Mutating a nanobody against Cupin

The target is Cupin from Neomicrococcus, possibly a single domain of it: MTKQSQEQVDRYIALMERQTSEGPTKHAVHELVRDGQLSQLLVYLAEGGQLSDHPKPPAAALQVLRGTITVAWTGENGVAQQEEIATGDLFVLPNAVHNVSPLGGAACFLLTRVVA

The starting nanobody, numbered sequentially along its chain: QVQLQESGGGLVMTGGSLRLSCAVSGRTSDIKALAWFRQAPGKEREFVSGMLLLIFAKYSADSVKDRFTISRDKTKNTVYLQMNSLKPEDTAVYYCAAATVNTVMNSDSPEAYNYWGQGTQVTVSS

Computed backbone of the complex, before any changes:
């Protein structure tokens, strides 16, 4: 499928909300686009969820579709950094170990990345 | 087609440690998620620990999250479950599972997984 309509994306988000309310896992993911090295993931975080990563960081950016997230990382000078990314905002992920958490409730974002 | 084979089960004393291995072969590039489940006699198969490969997210059931760790060695195509501080209630057959379908993945449900190993017995004695 080369087109993902807004209605289809909304259905994935609703399913993710249901799945994360029914079990112990507070996150869900669906790959909307894979075209060679281009990957776009729909990522849902329920309240209390968090994504932790131990990069080699990818070339990646995200756009928040629902709610607000906090992205936290260690800056080049060793100082803790964080950003709050609200619905509609775009954010280029840092070239560092980072984590992502929902703020004030559940959140959903589109993660675009170059994969190997 | 994906094949999974568990190993490393056995008898261990309460408080001990054990590392389970799951050899993964076949079309491994299609795998989206990997998990461990367990089944005690007379009980339903239950989620233990899993890994969403698309975002490298790891997660574990609350009952084991401070004691069990899932990991993967991609070069050996092997999934591990490190089990520490074992208790008699951890006694079960442990299963490795893989998901290759591109569906919405919340990976604590057995229905999310389309490939399963044959299981390895873990017995924790007092």
């Amino acid at each position: 499928m080369t087109k993902q309509s807004q209605e289809q994306v909304d259905r994935y988000i609703a399913l993710m909300e249901r799945q994360t309310s029914e079990g112990p896992t507070k996150h869900a993911v669906h790959e909307l686009v894979r075209d060679g090295q281009l990957s776009q993931l729909l990522v849902y975080l329920a309240e209390g969820g968090q994504l932790s990563d131990h990069p080699k960081p990818p070339a990646a950016a995200l756009q928040v579709l629902r709610g607000t997230i906090t992205v936290a990382w260690t800056g080049e000078n060793g100082v803790a950094q964080q950003e709050e990314i609200a619905t509609g905002d775009l954010f280029v992920l840092p070239n560092a170990v980072h984590n992502v958490s929902p703020l004030g409730g559940a959140a959903c974002f589109l993660l675009t990345r170059v994969v190997a | 087609q994906v094949q999974l084979q568990e190993s490393g089960g056995g008898l261990v004393m309460t408080g001990g440690s054990l590392r389970l291995s799951c050899a993964v072969s076949g079309r491994t590039s299609d795998i989206k998620a990997l998990a461990w489940f367990r089944q005690a006699p007379g009980k339903e198969r239950e989620f233990v620990s899993g890994m969403l490969l698309l975002i490298f997210a790891k997660y574990s059931a609350d009952s084991v999250k401070d004691r069990f760790t899932i990991s993967r060695d991609k070069t050996k195509n092997t999934v591990y479950l490190q089990m520490n501080s074992l208790k008699p209630e951890d006694t079960a057959v442990y299963y490795c599972a893989a998901a290759t379908v591109n569906t919405v993945m919340n990976s604590d449900s057995p229905e999310a997984y389309n490939y399963w190993g044959q299981g390895t017995q873990v017995t924790v004695s007092s």

Every structure here is computed, and every verdict on binding comes from a prediction rather than a measurement.

1. The first variant, L54R in CDR2, ranks lower than the starting design, our incumbent. The leucine rests against target L41 while its backbone hydrogen-bonds to target R113. With arginine, the model cannot place the nanobody reliably. Plausibly, a positive charge is unwelcome beside a hydrophobic residue and another arginine.

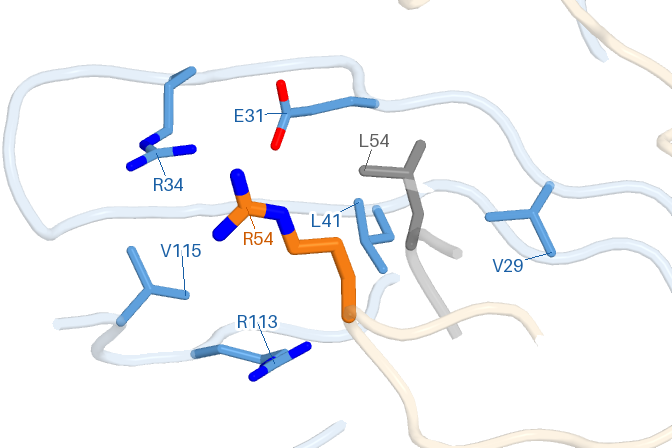
L54R near target L41 and R113, with the old side chain gray, the new one orange and target residues blue. Here and below, any dashes link polar atoms that lie close in one sampled model; only those that persist from model to model count as bonds in the text.

2. D108E, in CDR3, brings a predicted loss. The aspartate sits against P24 in a target loop, and glutamate leaves the binding arrangement uncertain. Since the charge is unchanged, the extra length may be the difficulty.

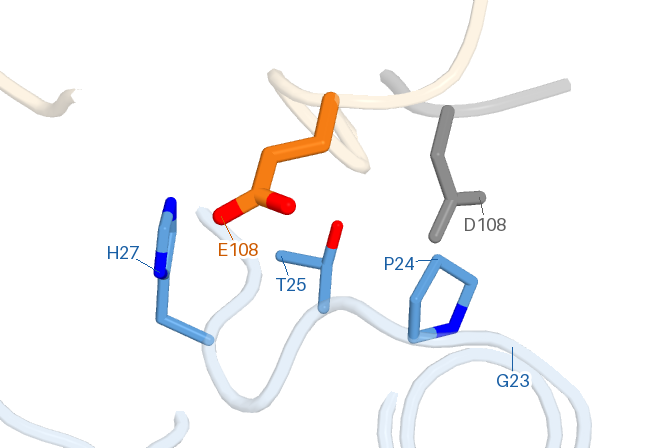
D108E beside target P24 and T25.

3. With L54F/A57H/N106T, the modelled interaction gets weaker. The original residues touch target L41, H27 and Q19, respectively, and no dependable complex emerges once they are replaced. Two new rings could crowd CDR2, but we cannot separate the three mutations.

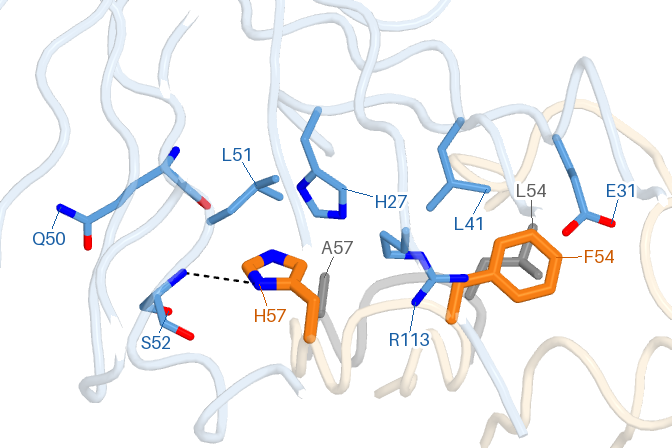
L54F and A57H with target H27, L41 and R113.

4. N102F ranks lower. In the incumbent, this CDR3 asparagine hydrogen-bonds to the backbone of target E31. A phenylalanine side chain cannot make that bond and is bulkier, which may be why the model no longer settles on a placement.

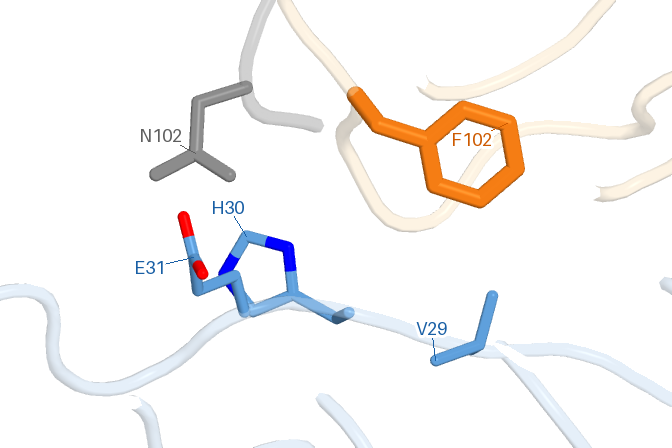
N102F alongside target V29, H30 and E31.

5. For V104Y, the prediction is a loss. This CDR3 valine nestles among the target's helical Y12, L15 and M16 and its strand residue H30. The tyrosine variant has no trustworthy pose, suggesting that this largely hydrophobic niche has little room for a ring.

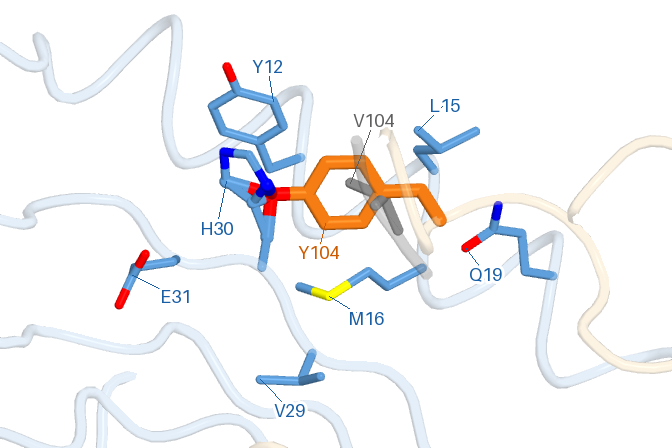
V104Y among target Y12, L15, M16 and H30.

6. L52A/L54Y/I55F, all in CDR2, weakens the modelled interaction. In the incumbent, L52 only grazes target H27 and V29, L54 meets target L41, and I55 lies against target V29 and L51. The variant's docking is unresolved. Aromatic rings may fit this surface less well than aliphatic chains, though no mutation is tested alone.

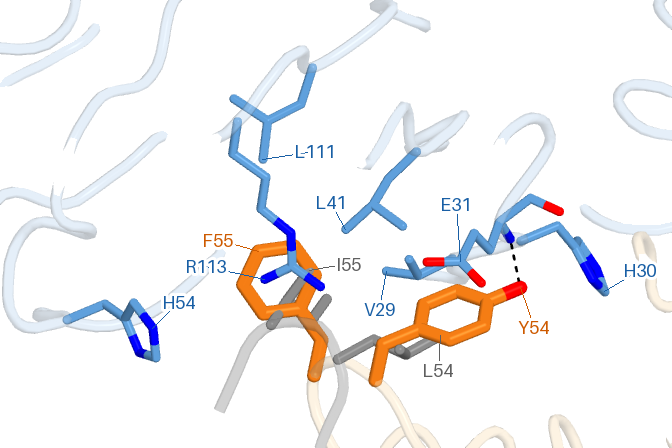
L54Y and I55F near target V29, L41 and R113.

7. L54V/A57P falls lower in the ranking. Valine shortens the side chain that reaches target L41, and proline constrains the backbone where alanine meets target H27. Either could disturb CDR2, and without a credible complex we cannot say which.

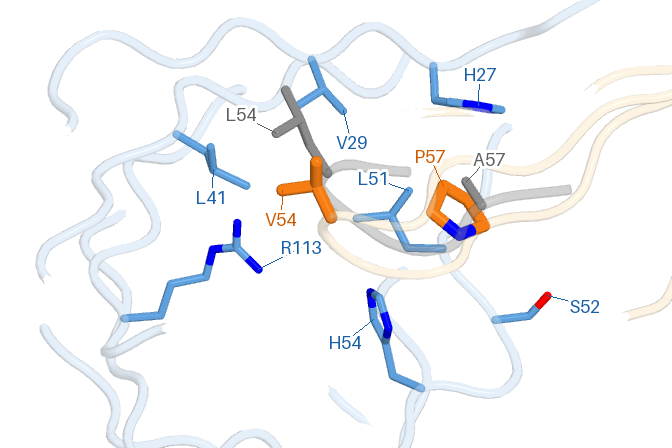
L54V and A57P with target H27, V29 and L41.

8. A predicted loss follows L54A/N106L/D108Q. The mutations trim the side chain facing target L41, remove the amide beside target Q19 and lengthen the residue at target P24. The new contacts are too uncertain to read, and the cause could lie at any of these sites.

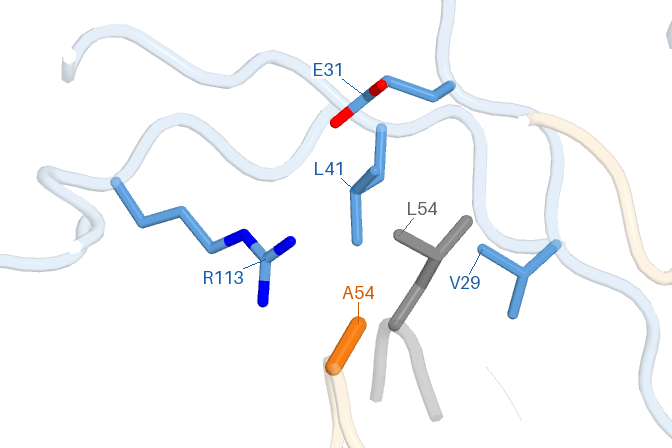
L54A facing target V29, L41 and R113.

9. L52F/Y59L/N102R ranks below the incumbent and yields no convincing pose. It enlarges a marginal contact, removes the tyrosine lying on target T25 and H27, and replaces the asparagine bonded to the backbone of target E31. That last change may matter, as it does in variant 4, but here it is not isolated.

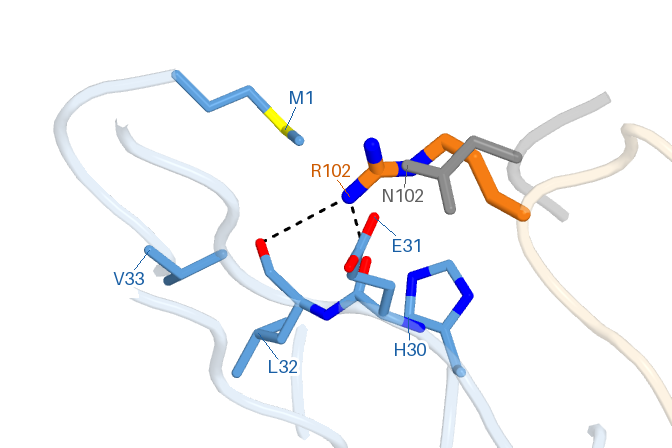
N102R near target H30, E31 and L32.

10. A99K, in CDR3, gives a large predicted gain. Neither the alanine nor the lysine keeps a steady contact with the target, although binder I55 now reaches target V43. The contacts do not explain so large an effect; an indirect influence on loop shape is one possibility. This variant becomes the incumbent.

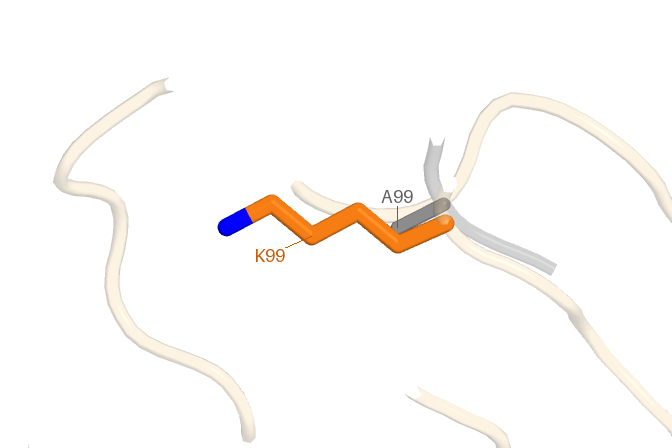
A99K, with no target residue close enough to be drawn.

11. With S29R/M105A/N106I, the modelled interaction gets stronger, and the pose shifts. In CDR3, M105 only brushes target Q19, whereas A105 fits against target Q19 and A28. Position 106 trades target Q19 for T25, whose methyl group suits an isoleucine. In CDR1, the previously unengaged position 29 now puts a positive charge near target R34, hardly an obvious benefit.

Elsewhere, binder L54 and Y59 gain contacts with target E31 and P24, and N102 gains a backbone hydrogen bond to target H30. Binder F47, L52 and I55 lose touch with target P24, H27 and V43, respectively. Better CDR3 packing may explain the gain, but the credit is shared, and all three mutations carry forward.

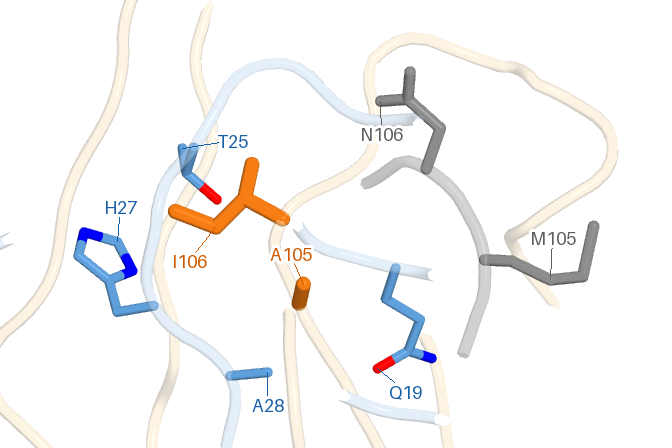
M105A and N106I with target Q19, T25 and A28, the old binder laid onto the new pose.

12. L54Y/I106F ranks far lower. The incumbent's L54 lies against target E31 and L41, with its backbone bonded to target R113, while I106 meets target T25. With rings at both positions, the model loses any definite placement. Crowding is plausible at either site.

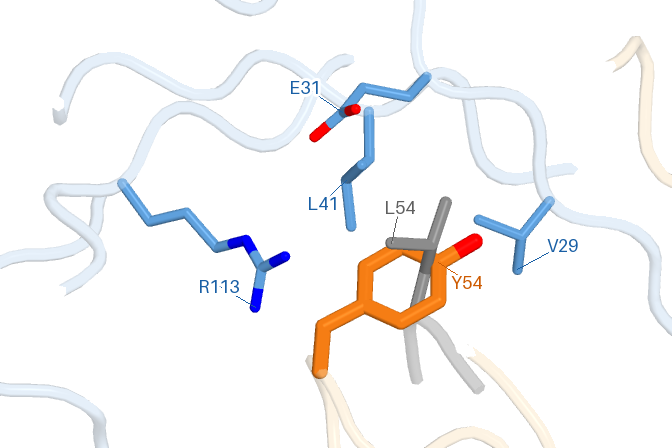
L54Y among target V29, E31, L41 and R113.

13. F56D/D108P leaves the ranking essentially unchanged. In CDR2, F56 leans on target H54, which aspartate scarcely reaches, while P108 keeps the contact with target P24. Binder L52 picks up target H27 and A28, I55 regains target V43, and N102 loses its backbone bond to target H30. These changes may offset one another. Position 108 apparently can do without its charge, consistent with length being the problem in variant 2. We keep the incumbent.

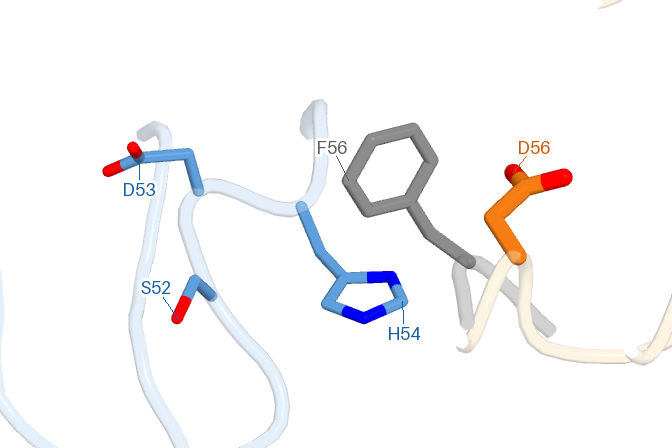
F56D near target S52, D53 and H54.

14. A57S/V101S ranks higher. S57 preserves the alanine's packing on target H27 and adds a hydrogen bond to it, while CDR3 position 101 makes no lasting target contact with either side chain. Binder F56 gains target P55, A105 exchanges its packing on target Q19 for a backbone hydrogen bond, and N102 loses its backbone bond to target H30. A small hydroxyl beside histidine is an appealing explanation, though V101S could contribute indirectly. Both mutations join the incumbent.

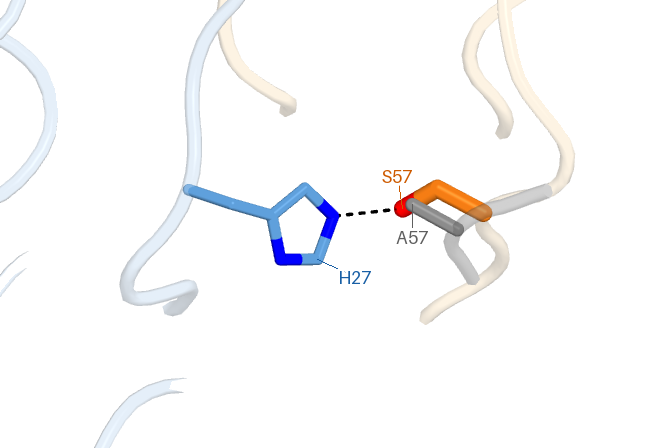
A57S beside target H27.

15. A105P produces a large predicted loss. The alanine touches target A28 and hydrogen-bonds through its backbone to target Q19. Proline packs against both, but that bond disappears, as do the backbone bonds from binder T103 to target Q19 and binder F56 to target H54. Proline has no backbone NH and restricts the loop, so it probably costs hydrogen bonds that packing cannot replace.

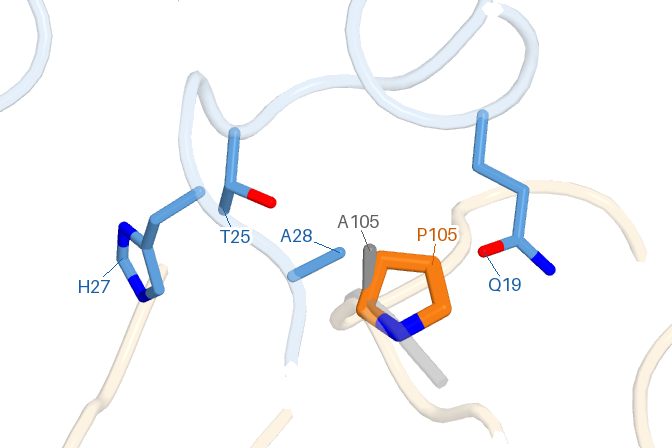
A105P with target Q19, T25, H27 and A28.

The best design is variant 14, which carries S29R/A57S/A99K/V101S/M105A/N106I. It ranks far higher than the start and has a confidently predicted interface.

Its sequence: QVQLQESGGGLVMTGGSLRLSCAVSGRTRDIKALAWFRQAPGKEREFVSGMLLLIFSKYSADSVKDRFTISRDKTKNTVYLQMNSLKPEDTAVYYCAAKTSNTVAISDSPEAYNYWGQGTQVTVSS

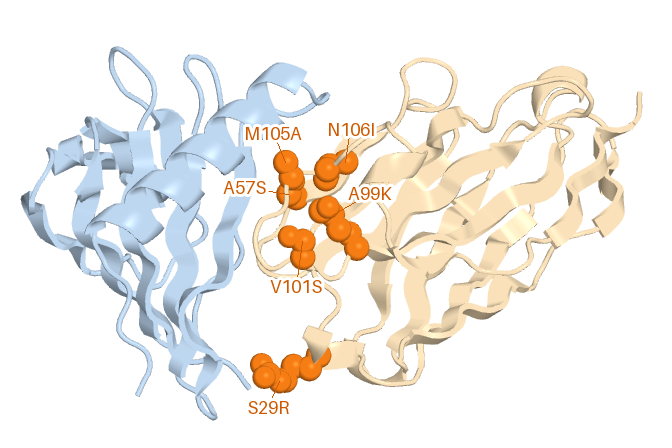
The final complex, with the target pale blue, the binder pale orange and side chains that differ from the start as orange spheres.

What does this target want? The predictions favor a CDR3 that pairs with its exposed strand: binder N102 and V104 make backbone-to-backbone hydrogen bonds with target E31 and V29. Binder T103 now occupies the niche by target L15 and M16 where V104 began, and hydrogen-bonds to target Q19 and H30. Position 105 favors a small residue with a free backbone NH, followed by isoleucine against target T25. Lysine at 99 is favored despite making no steady contact.

In and around CDR2, the predictions favor aliphatic L54 and I55 against target V29, L41 and L51, and a small hydrogen-bonding residue at 57 beside target H27. Binder F56 meets target H54 and P55, though its ring may be dispensable. Binder Y59 and a compact residue at 108 cover target P24, while K32 in CDR1 forms a salt bridge with target E31.

The predictions argue against arginine at 54, aromatic rings at 102 and 104, proline at 105 and glutamate at 108. Every variant that replaces L54 ranks lower, although only the arginine is tested alone.